# Editing a nanobody against a glutathione synthetase N-terminal domain-containing protein

The target was a prokaryotic glutathione synthetase N-terminal domain-containing protein from Gammaproteobacteria.

Target sequence: MGVSLGVVMDPIADIHPAKDTTLAMLLSAQQRGWKLYYIRQNDLHVRDGVAWARMQALNVHDDLSDWFTLGESISTPLQAPMEWVL

Starting nanobody, numbered sequentially along the chain: QVQLVESGGGLVQAGGSLRLSCAASERGFRILLMGWFRQAPGKEREFVAAINMADGSTDYADSVKGRFTISRDNNKNTISLQMNSLKPEDTAVYYCAALAANFLLPLGESFNHWGQGTQVTVSS

Predicted structure:
Amino acid sequence: MGVSLGVVMDPIADIHPAKDTTLAMLLSAQQRGWKLYYIRQNDLHVRDGVAWARMQALNVHDDLSDWFTLGESISTPLQAPMEWVL
Amino acid sequence: QVQLVESGGGLVQAGGSLRLSCAASERGFRILLMGWFRQAPGKEREFVAAINMADGSTDYADSVKGRFTISRDNNKNTISLQMNSLKPEDTAVYYCAALAANFLLPLGESFNHWGQGTQVTVSS
Repeated sequence: MGVSLGVVMDPIADIHPAKDTTLAMLLSAQQRGWKLYYIRQNDLHVRDGVAWARMQALNVHDDLSDWFTLGESISTPLQAPMEWVL
Repeated sequence: QVQLVESGGGLVQAGGSLRLSCAASERGFRILLMGWFRQAPGKEREFVAAINMADGSTDYADSVKGRFTISRDNNKNTISLQMNSLKPEDTAVYYCAALAANFLLPLGESFNHWGQGTQVTVSS
């Protein structure tokens, strides 16, 4: 059973990982086995009382010149346990 | 930490209007969504309205569309609910709710912060 974390920021390409603790924090979360998903604030919506997010799977790397990779965009309700999605 | 404080509840006659406010205070968290839920005696809590704090987009329960308007104050993490054409069926405790995160958002829960509620009573 893994923890899934939304990473809410805009825009990820503007982060300077050598100057910002963001990469170190995300690498640590990945090492714990947590799944990361990139979310912009405009990707959040409410529908019928449920928060929904458009998100992309996020993988981060200890390589300052190429520190992130984004997967396909999906839309999912935030109240669903992430374990059943696997 | 996020704290939500509602105000503006009270007693009003059917057909009347009321304006609720909710102020969010936070340390180290960003308020992403805010909204209103209500709970009448003996009923489950139900959604009323919500707003995205970044772009102002809104959603409403069908039972309040056209009568209630949610709005935000971009400068203060404050939302309001203007309630017009009130009916006795609108009588409930109204709760402010928020989705907040510090850039990491644990997935699996929607609104994750709640106020203590304010009573709205609509007399017939």

All structures and outcomes here were computed, and none was confirmed by experiment.

## Design 1: L105A and S110Y

These two CDR3 edits were predicted to weaken binding, so the starting nanobody remained the incumbent. Leu105 had packed against the target's strand at Gly6 and Val8 and formed a backbone hydrogen bond with Gly6, whereas alanine only grazed target Trp84. Tyr110 lay against target Val50 and Ala51 but lost serine's hydrogen bond to the Ala51 backbone. The binder's Phe103 also lost part of its hold, suggesting that CDR3 had shifted, though neither edit could be blamed alone.

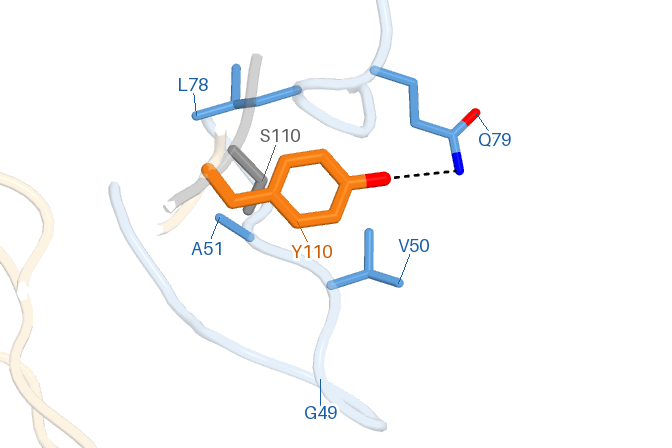
S110Y near target Val50, Ala51 and Gln79, with the old side chain gray, the new one orange and target residues blue. Throughout, dashed lines are the polar contacts of just the one model drawn; the text goes by what most predictions agree on, which may be fewer bonds.

## Design 2: R30L and P106A

The predicted effect of R30L in CDR1 with P106A in CDR3 was neutral, and the incumbent stayed. Leu30 packed against target Gln41, which arginine had only brushed, while Ala106 gave up proline's packing on target Leu5. The binder's Leu32, Phe103 and Leu105 also shed some packing, so gains and losses may have offset each other.

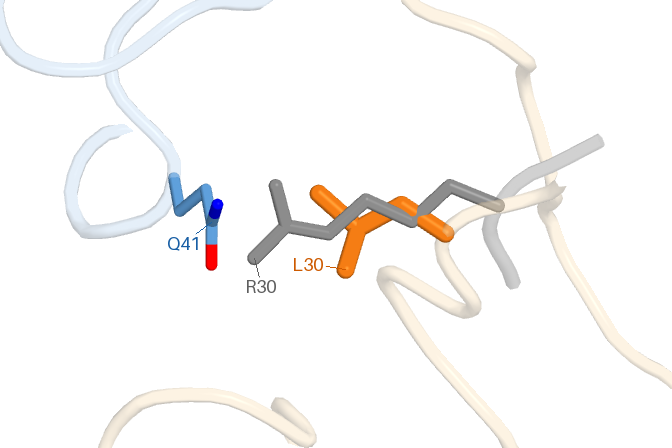
R30L beside target Gln41.

## Design 3: N52F and D59V

Together, these CDR2 edits were predicted to be strongly deleterious and were discarded. Asn52 had hydrogen-bonded to the backbone of target Gln41 and Leu44, while Asp59 had touched target Val46 and bonded to the Asp48 backbone. Neither phenylalanine nor valine can make such side-chain bonds. The edited nanobody could not be placed reliably on the target, so its new contacts were unknown.

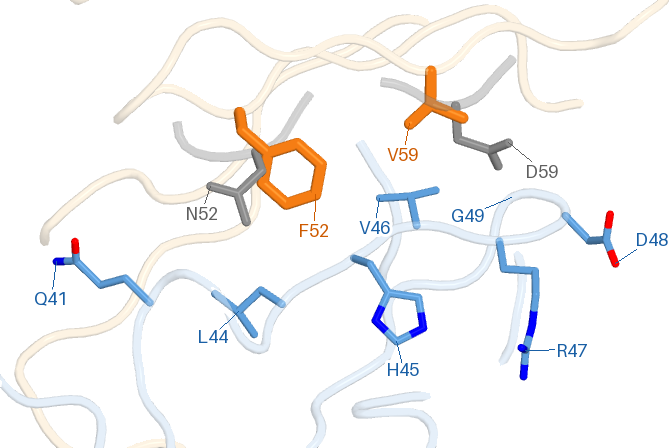
N52F and D59V with target Gln41, Leu44, Val46 and Asp48.

## Design 4: L32F and G108T

Pairing L32F in CDR1 with G108T in CDR3 left predicted binding about the same, and neither was kept. Phe32 covered the same target residues as leucine, Val8, Gln41 and Leu44, suggesting that this patch had room for a ring. Thr108 traded glycine's backbone hydrogen bond with target Leu78 for packing against Glu83.

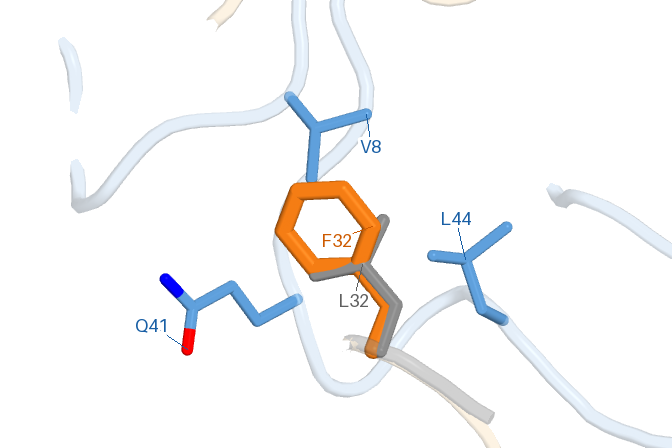
L32F among target Val8, Gln41 and Leu44.

## Design 5: A54W and D55R

These neighboring CDR2 edits were predicted to be neutral, leaving the incumbent in place. Trp54 retained alanine's contact with target Gln41 and added packing and a hydrogen bond with Asn42. Arg55 lay against that asparagine and bonded to its backbone, where aspartate had hardly reached it. Elsewhere, the binder's Phe103 lost target Leu26. Extra contacts on this polar loop brought no net benefit, perhaps because water satisfies it about as well.

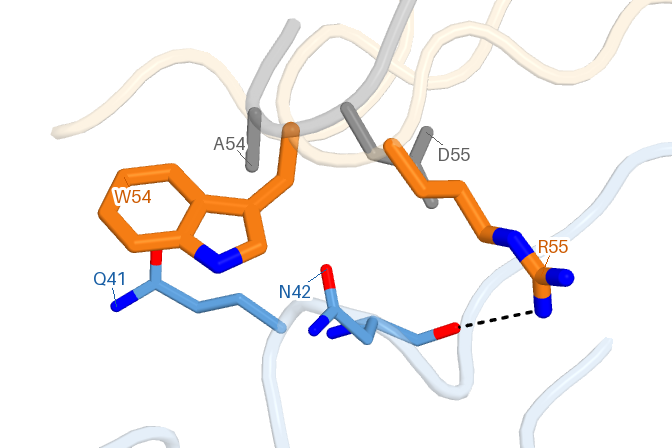
A54W and D55R beside target Gln41 and Asn42.

## Design 6: N52L

On its own, N52L in CDR2 was predicted to destabilize the complex and was dropped. Leucine packed against target Leu44 but could not reproduce asparagine's hydrogen bonds to the Gln41 and Leu44 backbone. The binder's Leu33 also lost target Leu44, and its Phe47 and Phe111 lost Val46. Since the two side chains are similar in size, the amide probably mattered for holding the surrounding hydrophobic contacts in position.

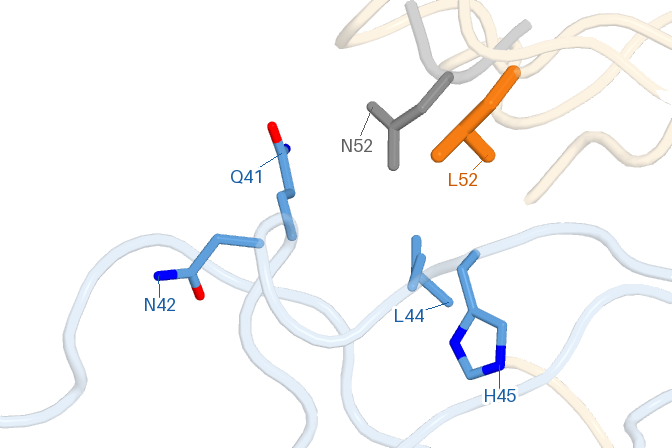
N52L near target Gln41, Asn42, Leu44 and His45.

## Design 7: L33E

The CDR1 edit L33E was inferior to the incumbent by the score and was not retained. Leu33 had rested on a nonpolar patch formed by target Leu44, Val46 and Ala51. With glutamate, no dependable binding arrangement emerged. A likely reason is that a carboxylate buried there would give up its water without finding a charged partner.

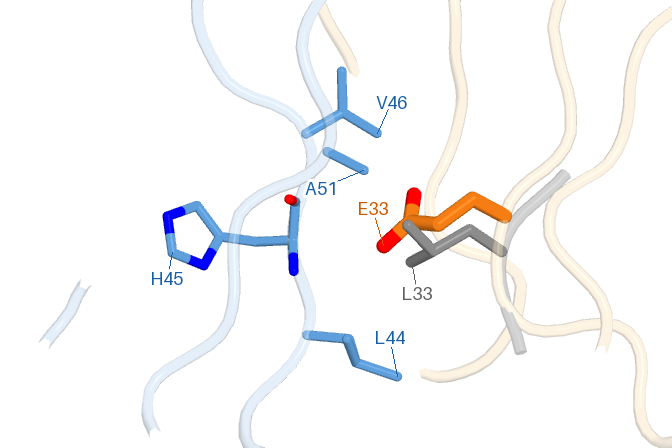
L33E with target Leu44, His45, Val46 and Ala51.

## Design 8: A54S and S110P

A54S in CDR2 with S110P in CDR3 had a large negative predicted effect, so the incumbent stood. Ala54 had packed on target Gln41, and Ser110 had hydrogen-bonded to the backbone of target Ala51. Proline cannot donate that bond and restricts the shape of a loop, making it a plausible cause. However, the new complex was too uncertain to inspect, and neither edit was tested alone.

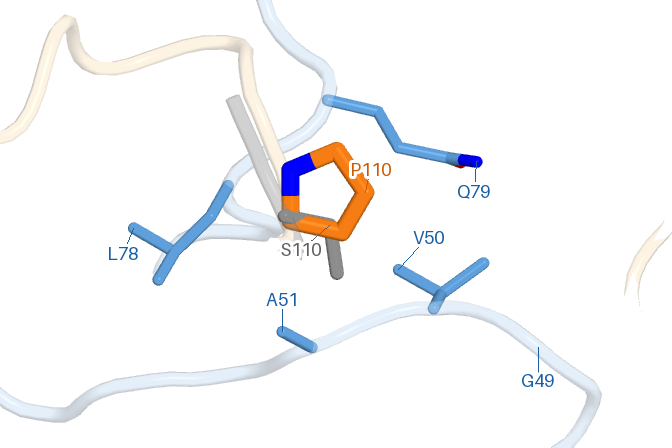
S110P near target Val50, Ala51, Leu78 and Gln79.

## Design 9: D59G and S110R

Combining D59G in CDR2 with S110R in CDR3 was predicted to weaken binding sharply, and both were rejected. Glycine removed the side chain that had reached target Val46 and Asp48. Arginine put a long, charged group where a small hydroxyl had met the backbone of target Ala51. Either might have disturbed the fit, but there was no trustworthy placement from which to tell.

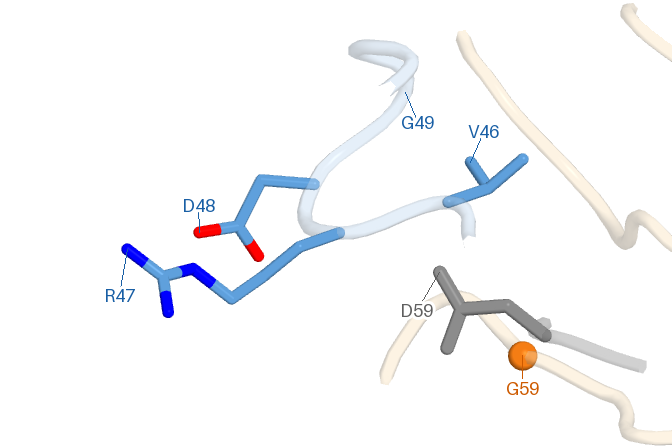
D59G with target Val46, Arg47, Asp48 and Gly49.

## Design 10: D59A and E109L

Predicted binding changed little with D59A in CDR2 and E109L in CDR3, and the incumbent was kept. Ala59 still touched target Val46 but lost the hydrogen bond to Asp48. Leu109 only skimmed target Leu78 and Gln79, without glutamate's backbone bond to Leu78. Both acidic side chains therefore appeared dispensable, at least in this combination.

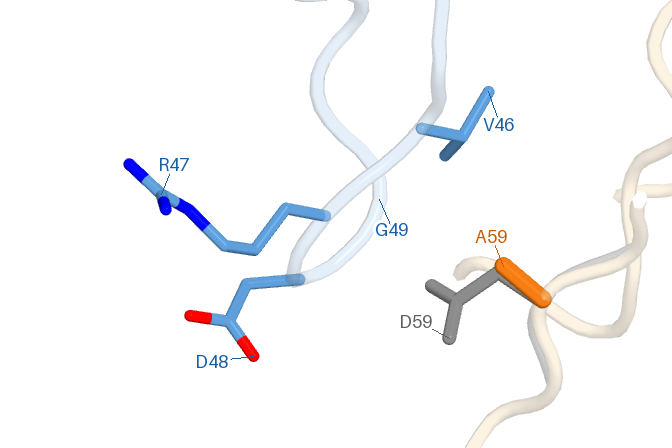
D59A beside target Val46 and Asp48.

## Design 11: D59H and F103I

D59H in CDR2 with F103I in CDR3 was predicted to be neutral and was not adopted. His59 packed on target His45 as well as Val46, and hydrogen-bonded to the backbone of Val46 instead of Asp48. Ile103 preserved the backbone bond with target Val8 but lost phenylalanine's packing in the pocket between strand residues Val7 and Met9 and helix residues Thr22, Met25 and Leu26. A gain at one site may have masked a loss at the other.

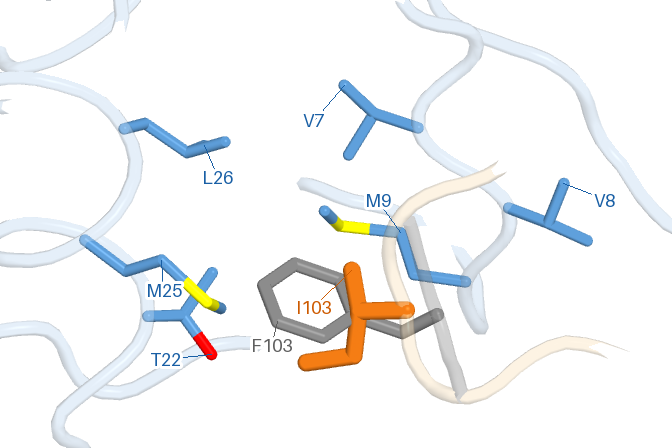
F103I among target Val7, Val8, Met9, Thr22, Met25 and Leu26.

## Design 12: L32F and F103M

L32F in CDR1 with F103M in CDR3 came out about level with the incumbent by the score, and neither was carried forward. Phe32 again matched leucine's contacts. Met103 kept the backbone bond with target Val8 and packed against Val7, Thr22 and Met25, though it missed Met9 and Leu26. A flexible hydrophobic chain seemed able to stand in for the ring.

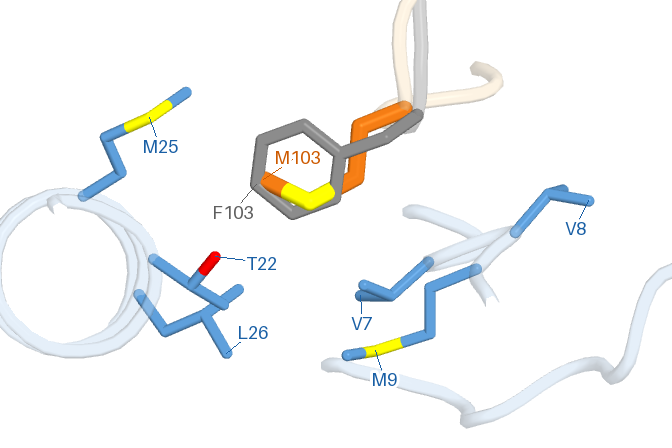
F103M with target Val7, Met9, Thr22, Met25 and Leu26.

## Design 13: D59Y

The single CDR2 edit D59Y was predicted to strengthen binding, and this design became the incumbent. Tyrosine gave up the hydrogen bond to target Asp48 and packed against both His45 and Val46, while the binder's Leu107 lost touch with target Met82. A broad ring probably covered this strand better than a short acid did. Histidine had reached the same residues without a net gain, but it had been paired with F103I.

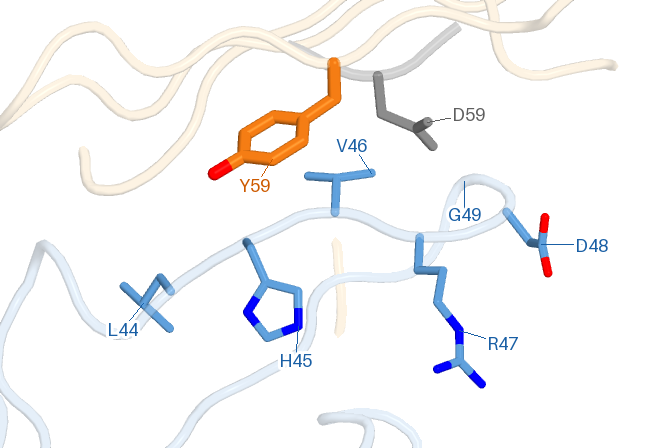
D59Y beside target His45, Val46 and Asp48.

## Design 14: G108L

G108L in CDR3 was predicted to be neutral, so the incumbent kept its glycine. In that design, Gly108 only brushed the target loop from Leu78 to Ala80, and leucine made similarly faint contact with Leu78 and Gln79. The binder also lost Arg30's hydrogen bond to target Gln41 and Leu105's packing on Gly6. The added hydrophobic bulk apparently found no pocket to fill.

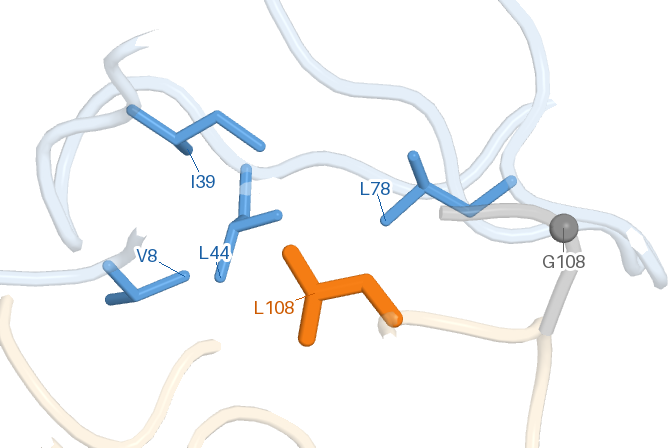
G108L with target Val8, Ile39, Leu44 and Leu78, the old binder being overlaid on the new pose.

## Design 15: F103Y and F111L

The predicted effect of these two CDR3 edits was negative, and they were set aside. Tyr103 packed only on target Met25, losing phenylalanine's contacts with Val7, Met9 and Thr22 and the backbone bond with Val8. Leu111 had no consistent partner, whereas phenylalanine had rested on target Val46. The tyrosine hydroxyl may have suited the largely nonpolar pocket poorly, but the shorter residue at 111 could also have contributed.

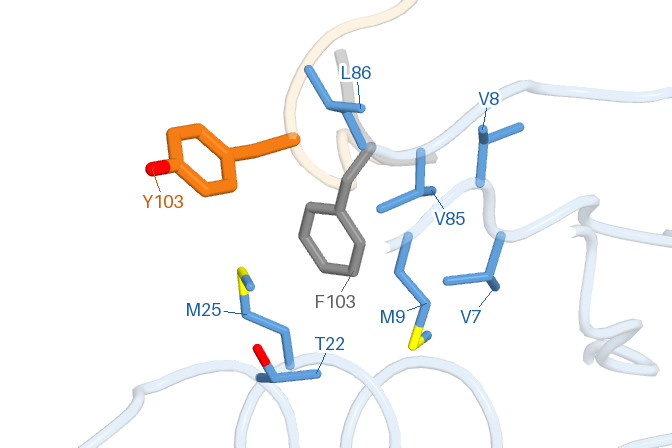
F103Y with target Val7, Val8, Met9, Thr22 and Met25.

## Design 16: G108M and E109M

Adjacent methionines in CDR3 made little predicted difference, and the incumbent held. Met108 formed a backbone hydrogen bond with target Ala80, which glycine had only grazed, while Met109 lost glutamate's backbone bond with Leu78. The binder's Leu107 gained target Leu78, but Leu105 and Pro106 lost packing on Gly6 and Leu5. The loop seemed to redistribute its contacts without improving them.

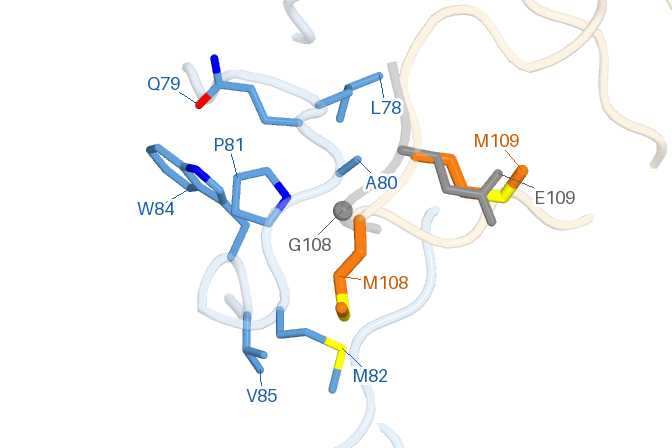
G108M and E109M near target Leu78, Gln79, Ala80 and Met82.

## Design 17: S110N and F111Y

This CDR3 pair was predicted to stabilize the complex and joined D59Y in a new incumbent. Asn110 kept serine's hydrogen bond to the backbone of target Ala51, added one to Gln79, and packed against Val50 and Ala51. Tyr111 only brushed target Val46, Gly49 and Ala51, where phenylalanine had packed on Val46. Elsewhere, the binder's Leu99 gained target Leu78 while CDR1 and CDR2 lost some contacts. A compact amide bridging strand and loop was a plausible source of the gain, although the edits were never separated.

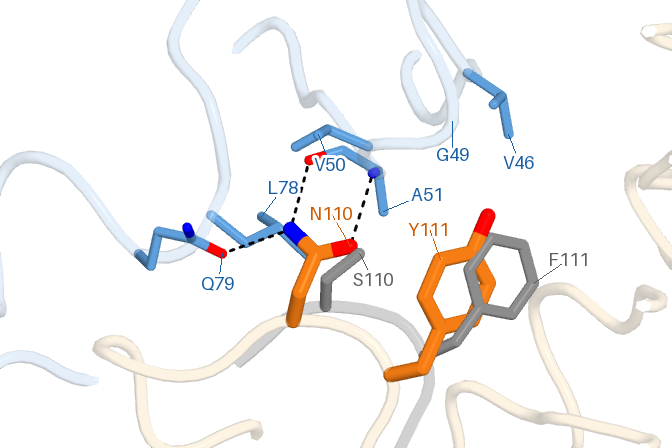
S110N and F111Y with target Val46, Gly49, Val50, Ala51 and Gln79.

## Design 18: L32Y and E109Q

L32Y in CDR1 with E109Q in CDR3 was predicted to be beneficial, and both were carried forward. Tyr32 kept leucine's packing on target Val8 and Leu44 but no longer rested on Gln41. Gln109 formed backbone hydrogen bonds with target Leu78 and Gln79, which glutamate had only skimmed in the incumbent. The binder's Leu104 gained target Val7, while Asn110 lost Val50. Removing the charge may have let CDR3 settle closer, but the benefit could not be assigned to either edit.

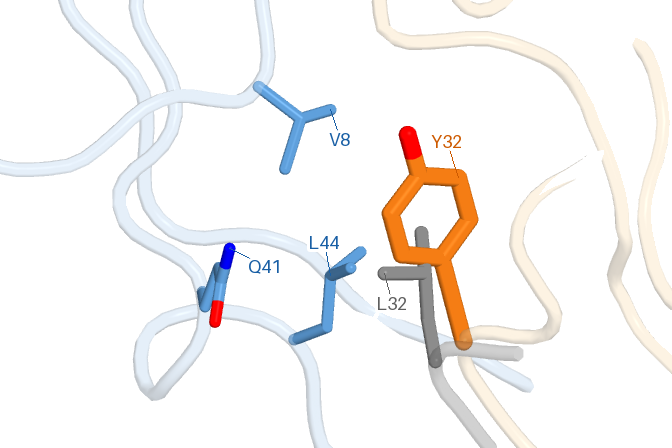
L32Y beside target Val8, Gln41 and Leu44.

## The final design and what the target wants

The best design overall carried L32Y, D59Y, E109Q, S110N and F111Y. It was far superior to the starting nanobody by the score, and its interface was predicted with confidence.

Final sequence: QVQLVESGGGLVQAGGSLRLSCAASERGFRIYLMGWFRQAPGKEREFVAAINMADGSTYYADSVKGRFTISRDNNKNTISLQMNSLKPEDTAVYYCAALAANFLLPLGQNYNHWGQGTQVTVSS

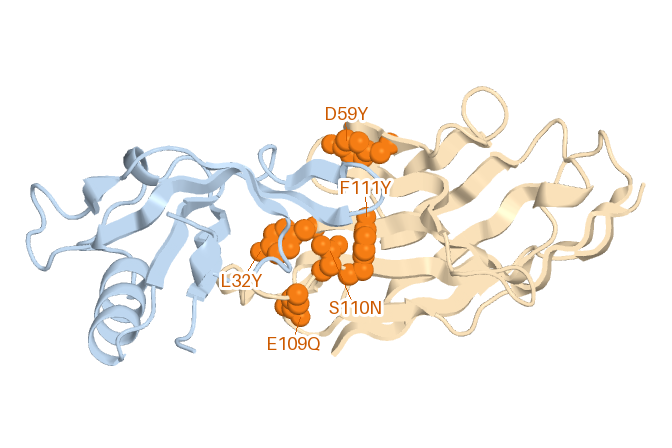
The whole final complex, with the target pale blue, the binder pale orange and the side chains that differ from the start as orange spheres.

The predictions favor a CDR3 that runs along the target's strand from Ser4 to Val8, with backbone hydrogen bonds and hydrophobic packing from the binder's Phe103, Leu105 and Leu107. Position 103 tolerated methionine or isoleucine in paired edits, whereas designs containing Tyr103 or Ala105 fared worse.

They also favor covering target Leu44, His45, Val46 and Ala51 with nonpolar or aromatic groups, notably the binder's Leu33 and Tyr59, with framework Phe47 alongside. Tyr59 was the only individually demonstrated predicted gain. Binder position 32 accepted leucine or an aromatic ring against target Val8 and Leu44.

Uncharged polar residues suit the neighboring sites: Asn52 bonding to the backbone of target Gln41 and Leu44, Asn110 linking Ala51 and Gln79, and Gln109 beside the Leu78 loop. Tyr111 reached the backbone of target Gly49 in the final model. Support for Tyr32 and for the residues at 109 to 111 came only from paired edits.

The predictions argue against a negative charge at binder position 33, a hydrophobic replacement for Asn52 and, less certainly, proline or a bulky side chain at 110. Extra bulk at 54, 55 or 108 brought no predicted benefit in the designs tried.